The surface that the binder covered on its target, a DUF934 domain-containing protein from Sphingomonadales, was mostly helical, with an aromatic patch in the middle and arginines scattered around it. The starting design, a 63-residue minibinder, laid two helices across this face.

Target sequence: MANPAIERREQERAAIDVDVSGVRLNLRDAALDWSYVPGSADVPADGAAVVDLKRLAETPARGVRLMPEDDARTLADHLPRLDLIDLVFPKFRDGRAYSSARILRDCLGYTGALRAVGDVLADQIAFMARCGIDQFVLNPAVSAEAAKAALDRYAYVYQRGSDPRAPVWHLRRSS

Starting binder: MTDLEWAEKELKIAINFLAESLSIARSMLEDGFDPEEIYSEVSHALMLFNYALKEYIKAKKKQ

Predicted starting complex, target first:
């Protein structure tokens, strides 16, 4: 059953880069692999690091990590200088990180990288991607097979979920 | 935007995501997907909806 739209989406899916060493997924043209710098540890002068929200204004960091309880709306004035935002997914979650992704993409117009970190399981990838998340650091227990299955399900959902509010990266990938 | 206006916008987004996930779930059932895959598609949309609805209720009470 040869369908040009399916073949095009399969080619677009093949561009998704899977980092099976530590199981990282990247749906962007290029991954930003910046390290999280906890507490008051030094931030590189070029700002290629991810810091806690409370430190963002005081450092050159171009990356920030949002905990579920952090308010994504407070990033509005910082977004032009941010290239990577981490969204933390704890084991016990209630949709806050999904909501933060949508606020950043739909309401605040953020077009940089959104990276899911924490307890990120393969079965969540498709929905996270629909929310506009485009980099993933998977739980170490996630196998390469499970990661591949997550990509296959994302491709299925992508073909059927032509949401007019699709994130910016989604539009670039689907053309 | 006020807190209530934010909460309404977020709830509308969450409703659209849930509606889309239910449509996708129906397609997955027709296409023979494993029930746990169908569950996973819907459960995350419900999680977002529940959070957005709680925030809307909270914002409405402050009005």
């Amino acid at each position: 059953m040869a369908n040009p739209a399916i073949e095009r989406r399969e080619q677009e899916r093949a561009a998704i880069d899977v980092d099976v060493s530590g199981v990282r997924l990247n749906l962007r043209d290029a991954a930003l692999d910046w390290s999280y710098v906890p507490g008051s540890a030094d931030v590189p002068a070029d700002g290629a690091a991810v810091v806690d929200l409370k430190r963002l204004a005081e450092t050159p960091a171009r990356g920030v990590r949002l905990m579920p309880e952090d308010d994504a709306r407070t990033l509005a004035d910082h977004l032009p200088r941010l290239d990577l935002i981490d969204l933390v997914f704890p084991k016990f979650r209630d949709g806050r990180a999904y909501s933060s992704a949508r606020i950043l993409r739909d309401c605040l117009g953020y077009t940089g990288a959104l990276r899911a970190v924490g307890d990120v399981l393969a079965d969540q990838i498709a929905f996270m991607a629909r929310c506009g998340i485009d980099q993933f650091v998977l739980n170490p227990a996630v196998s390469a097979e499970a990661a591949k299955a997550a990509l296959d399900r994302y491709a299925y959902v992508y073909q059927r979920g032509s949401d007019p509010r699709a994130p910016v990266w989604h539009l670039r990938r689907s053309s | 935007m006020t807190d209530l206006e934010w909460a309404e916008k977020e709830l509308k987004i969450a409703i659209n995501f849930l509606a889309e996930s239910l449509s996708i779930a129906r397609s997955m059932l027709e296409d023979g997907f494993d029930p746990e895959e169908i569950y996973s598609e819907v459960s995350h949309a419900l999680m977002l909806f529940n959070y957005a609805l709680k925030e809307y209720i909270k914002a409405k009470k402050k009005q």

Every structure and binding outcome here was computed, and none was measured. Each candidate added mutations to the incumbent, the best design up to that point.

## Candidate 1: K9V/M28L/H44N/M47W

Seemingly, K9V/M28L/H44N/M47W had lower predicted affinity than the starting design. The binder's His44 had hydrogen-bonded to target Tyr98 and rested against Tyr98, Gln124 and Phe127; the shorter Asn44 kept only Phe127. Val9 and Leu28 also gave up interactions. Together, these losses may have outweighed Trp47's new hydrogen bond to the backbone of target Arg93.

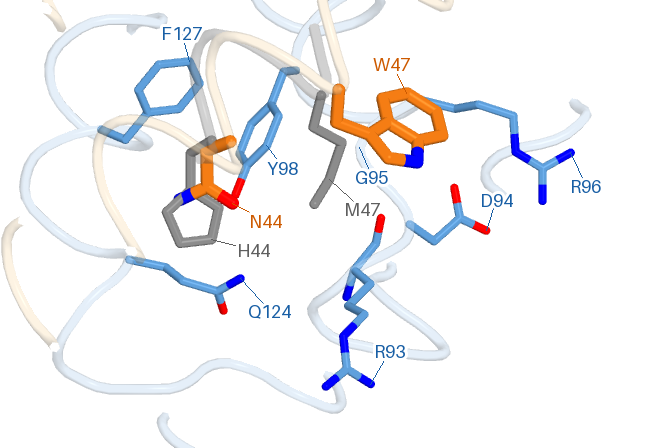
M47W and H44N near target Arg93, Tyr98 and Phe127, with old side chains gray, new ones orange and target residues blue. Only one of the repeated predictions is pictured each time, with dashes for its possible hydrogen bonds; the text counts only contacts that most of the models share.

## Candidate 2: E20F/M28Q/D31L/M47I

E20F/M28Q/D31L/M47I appeared to render the binder far less potent in predicted binding. Its Glu20 and Asp31 had formed salt bridges with target Arg130 and Arg160, and their greasy replacements touched those arginines without balancing the charge, a likely cost. Gln28 lost contact with target Arg153 and Tyr156, while Ile47 settled against target Phe92 and Arg93.

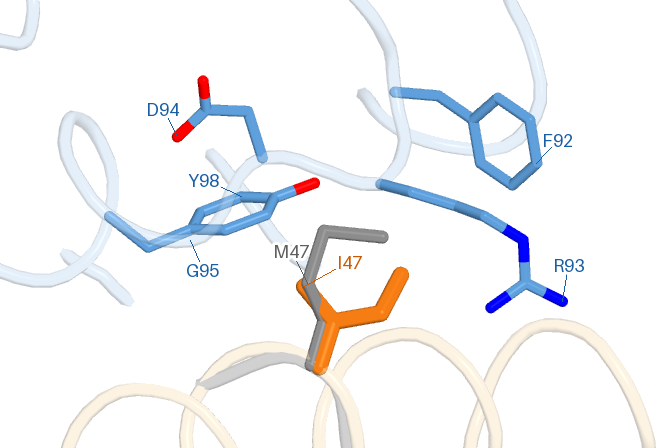
M47I beside target Phe92, Arg93 and Asp94.

## Candidate 3: F17Y/E20D/S21N/D31V

With F17Y/E20D/S21N/D31V swapped in, predicted binding ended up far weaker. The binder's Phe17, Glu20 and Ser21 had all engaged target Arg130, so disturbing that cluster was a plausible cause. The variant could not be placed reliably, leaving its contacts unknown.

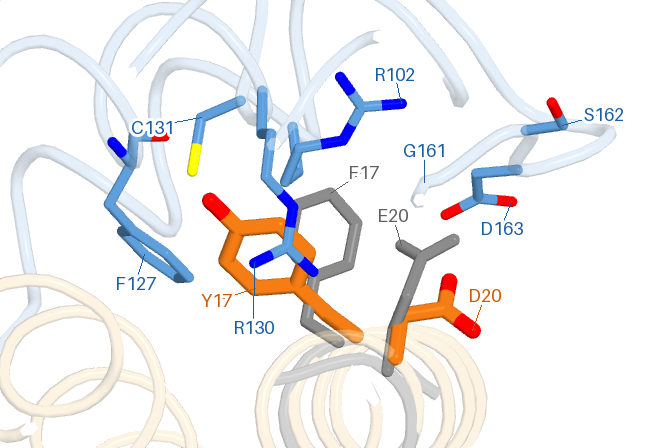
F17Y and E20D, overlaid on the incumbent's pose, near target Phe127 and Arg130.

## Candidate 4: I13N/E41D/M47A

The I13N/E41D/M47A mutations boosted predicted affinity and were carried forward. The binder's Asp41 preserved the salt bridge to target Arg130 with a shorter side chain. Asn13 only grazed target Arg102 and Asp106, where isoleucine had packed, and Ala47 kept target Arg93 but let go of Asp94 and Gly95. These thinner contacts did not explain the gain.

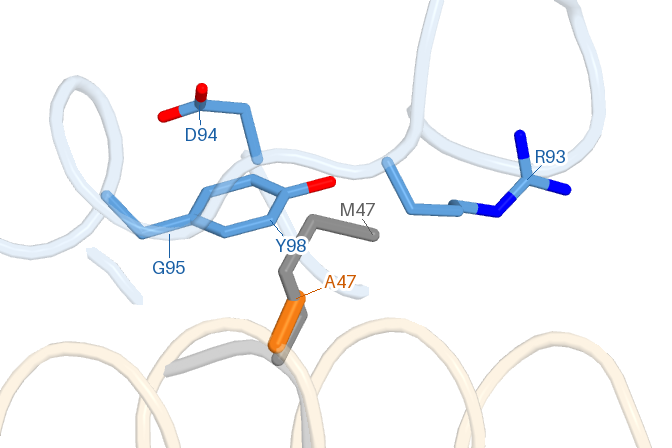
M47A beside target Arg93, Asp94 and Gly95.

## Candidate 5: W6F/F17M

By the model's reckoning, W6F/F17M was a stronger binder, and it became the incumbent. Phe6 retained tryptophan's contacts with target Arg73 and Cys107 and added Ile103. Met17 kept phenylalanine's target partners, Arg102, Phe127, Arg130 and Cys131, perhaps fitting them more easily with its flexible chain. The binder's Ser43 also gained a hydrogen bond to target Arg93. Either mutation could have been responsible.

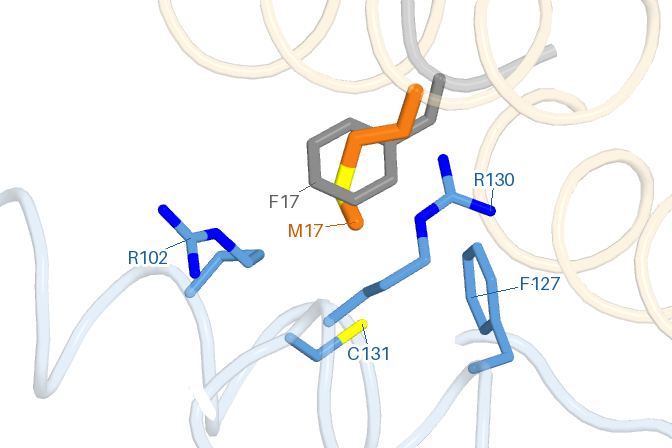
F17M among target Arg102, Phe127, Arg130 and Cys131.

## Candidate 6: M17Q/S27E

The predicted affinity of M17Q/S27E seemed far lower than the incumbent's. Gln17 added a hydrogen bond to target Arg130 but stopped packing against it and Cys131, suggesting that a polar amide was a poor substitute for methionine. Glu27 leaned on target Arg160 without forming a salt bridge.

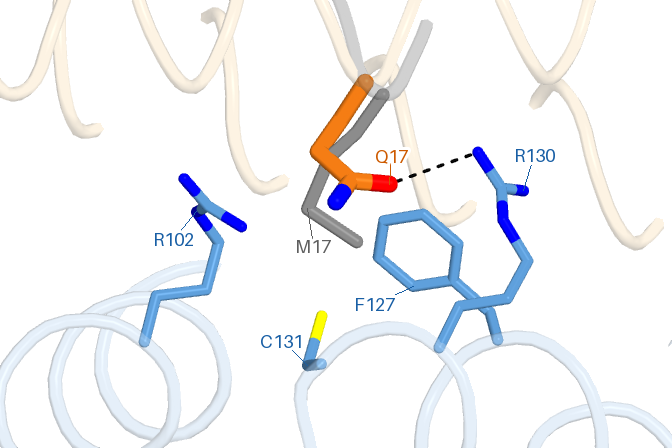
M17Q with target Phe127, Arg130 and Cys131.

## Candidate 7: H44N/A45M/Y51E

H44N/A45M/Y51E looked to make the binder far less potent in modelled binding. Asn44 traded histidine's hydrogen bond with target Tyr98 for one with Arg93 and lost Gln124. Met45, though bulkier than alanine, still met only target Phe127, and Glu51 lost tyrosine's contact with target Ser99. Removing two rings may have loosened the second helix's fit.

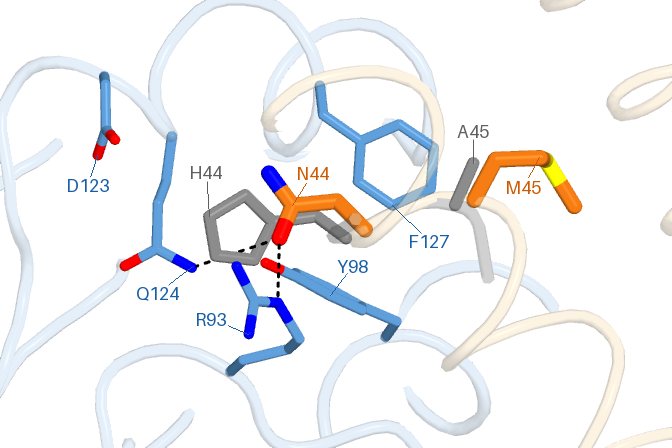
H44N and A45M near target Arg93, Tyr98 and Phe127.

## Candidate 8: E20R/S21N/D31T

Swapping in E20R/S21N/D31T left a far weaker predicted binder. Arg20 reached target Ser162 but forfeited the salt bridge to Arg130, and Thr31 lost the one to target Arg160. Asn21 still hydrogen-bonded to target Arg130, but a neutral group probably could not replace the missing charge.

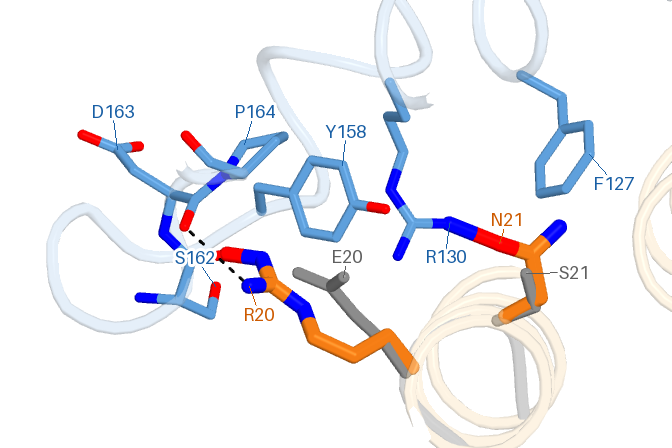
E20R and S21N near target Phe127, Arg130 and Ser162.

## Candidate 9: F33P/E37R/H44G/L48M

The F33P/E37R/H44G/L48M mutations severely compromised predicted affinity. Pro33 lost packing with target Arg153 and Val157, Arg37 broke the salt bridge to that same arginine, and Gly44 had no side chain to cover target Tyr98 and Phe127. Met48 also left Phe127. The whole binder shifted, making blame hard to assign.

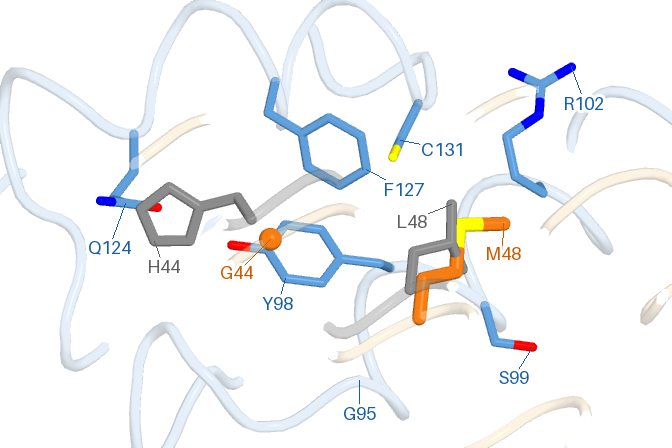
L48M and H44G near target Tyr98, Arg102 and Phe127.

## Candidate 10: E37N/A47V

As the model judged it, E37N/A47V bound about as well as the incumbent, which stayed in place. Asn37 replaced the salt bridge to target Arg153 with packing and a backbone hydrogen bond. Val47 lay against target Arg93, Asp94 and Tyr98, where alanine had made only glancing contact. Gains and losses may have cancelled.

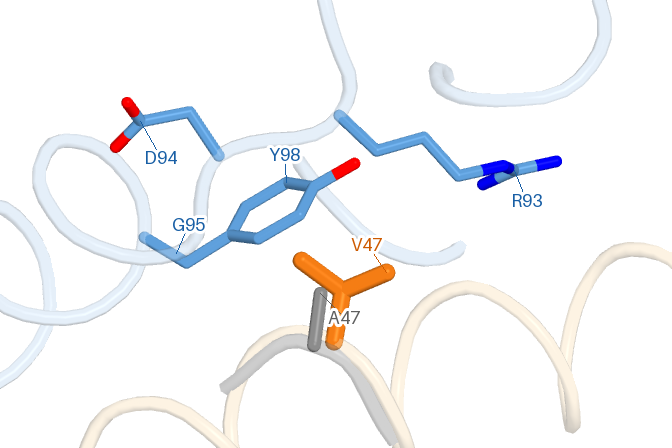
A47V beside target Arg93, Asp94 and Tyr98.

## Candidate 11: M17R/E37Q

M17R/E37Q apparently had far lower computed affinity than the incumbent. No dependable binding arrangement emerged. In the old pose, the binder's Arg17 would have brought positive charge between target Arg102 and Arg130, while Gln37 could not have kept the salt bridge to target Arg153.

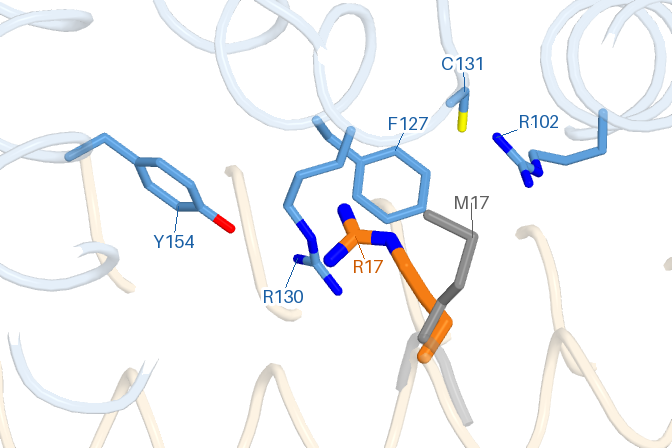
M17R, overlaid on the incumbent's pose, near target Arg102 and Arg130.

## Candidate 12: E20D/E37D/H44R

E20D/E37D/H44R was predicted to render the binder less potent. Asp37 kept its salt bridge to target Arg153, but Asp20, one carbon shorter than glutamate, scarcely reached target Arg130. Arg44 paired with target Asp123, yet lost the Tyr98 hydrogen bond and sat near target Arg93, where like charges probably repelled.

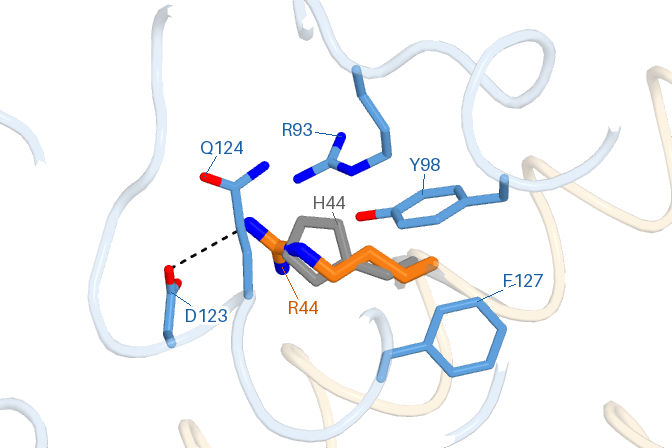
H44R near target Arg93, Tyr98 and Asp123.

## Candidate 13: E10D/S27A/H44M/L48Y

With E10D/S27A/H44M/L48Y in place, the design ended up a stronger predicted binder and the new incumbent. Met44 gave up histidine's hydrogen bond but added target Phe92 to Tyr98, Gln124 and Phe127, suggesting that nonpolar packing suited this aromatic patch. Tyr48 exchanged target Phe127 for Arg102. Asp10 hydrogen-bonded to target Ser99, whereas glutamate had only brushed the surface, and Ala27 stayed peripheral. No single mutation could be credited.

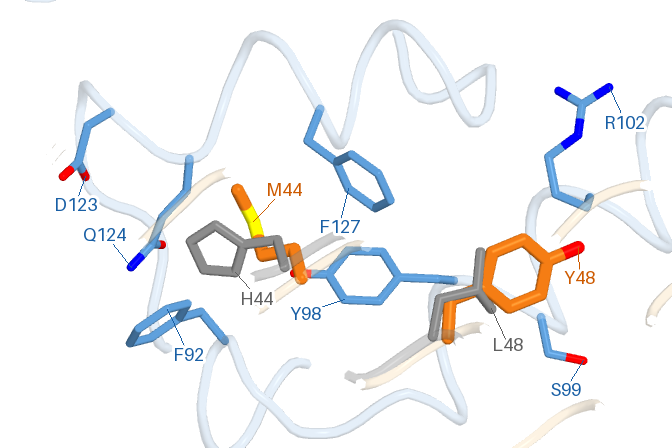
H44M and L48Y near target Phe92, Tyr98, Arg102 and Phe127.

## Candidate 14: F6R/N13R/E20Q/S21K

The F6R/N13R/E20Q/S21K mutations sharply cut predicted affinity, and the complex could not be modelled with confidence. The binder's Phe6 had nestled against target Arg73, Ile103, Cys107 and Leu108, while Glu20 and Ser21 had held target Arg130. Adding three positive charges and removing an acid probably suited this arginine-rich face poorly.

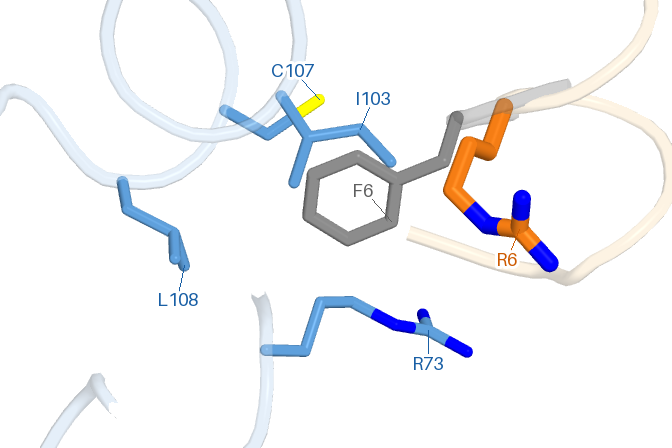
F6R near target Arg73, Ile103, Cys107 and Leu108.

## Candidate 15: F6W/D10H/Y39W/M44Y

The model reckoned F6W/D10H/Y39W/M44Y a far weaker binder than the incumbent. Trp6 and His10 both lost target Ile103, and Trp39 found no lasting partner. Tyr44 kept methionine's contacts and hydrogen-bonded to target Asp123, but the binder's Asn13 lost its bond to target Asp106. The losses along the first helix may have dominated.

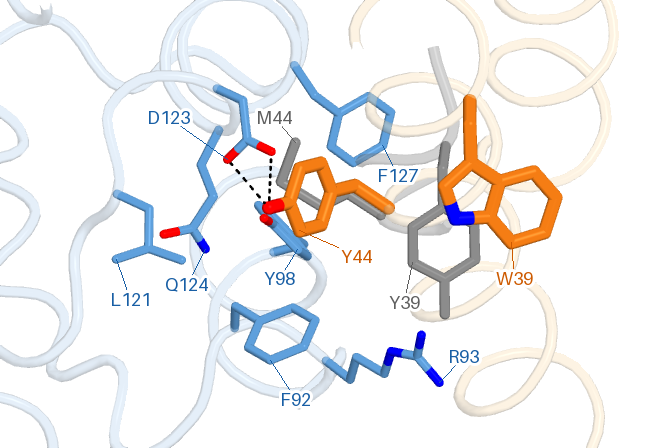
M44Y and Y39W with target Phe92, Tyr98 and Asp123.

## Candidate 16: M17Y/S21Y/D41F/S43R

Seemingly, M17Y/S21Y/D41F/S43R had far lower predicted affinity than the incumbent. Tyr21 and Phe41 packed against target Tyr154 and Tyr158 but surrendered a hydrogen bond and a salt bridge to Arg130, and Tyr17 lost target Arg102. A new salt bridge from Arg43 to target Asp123 apparently could not compensate.

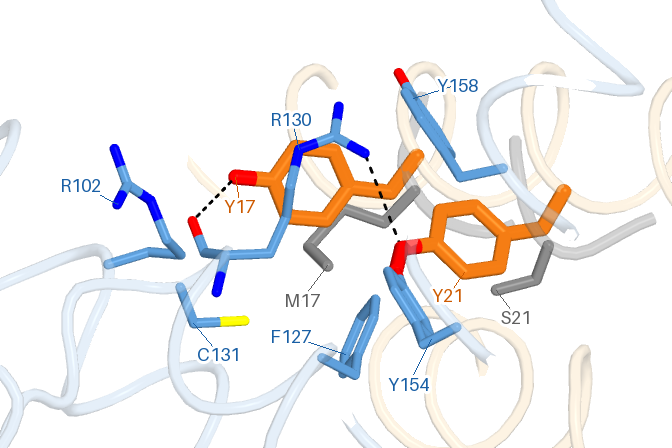
M17Y and S21Y near target Arg130, Tyr154 and Tyr158.

## What the predictions favored

Candidate 13 was the best design, with far stronger predicted binding than the start and a confidently modelled interface. It carried W6F/E10D/I13N/F17M/S27A/E41D/H44M/M47A/L48Y.

Final binder: MTDLEFAEKDLKNAINMLAESLSIARAMLEDGFDPEEIYSDVSMALAYFNYALKEYIKAKKKQ

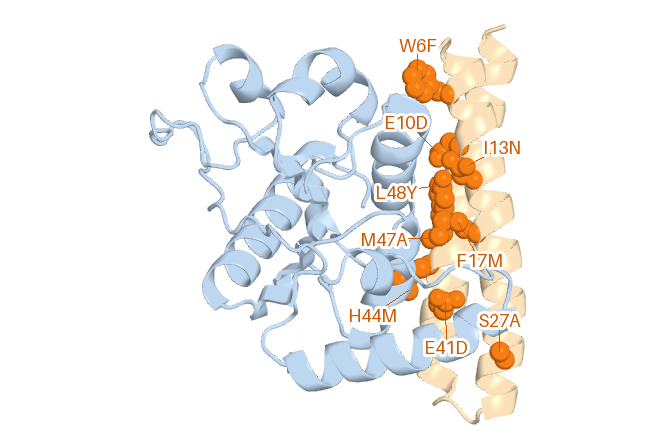
The final complex, with the target pale blue, the binder pale orange and side chains changed from the start as orange spheres.

Because mutations always came in groups, preferences at single positions remained inferences. The predictions favored flexible, nonpolar side chains at the center, with the binder's Met17 and Met44 both against target Phe127. Nearby, the rings of Tyr48 and Tyr51 covered the target helix around Ser99. At one end, Phe6 met target Ile103, Cys107 and Leu108, while short polar residues at binder positions 10 and 13 bonded to target Ser99 and Asp106.

They also favored acids facing the target's arginines, above all Arg130, which was held by the binder's Glu20 and Asp41 with help from Ser21. Asp3, Asp31 and Glu37 paired with target Arg73, Arg160 and Arg153, though the last pairing seemed replaceable. The changes to avoid were those seen only in weaker predicted binders: replacing Glu20 or Asp31, enlarging Ser21, putting polar groups at position 17, shrinking position 44, and adding positive charge against this already basic surface.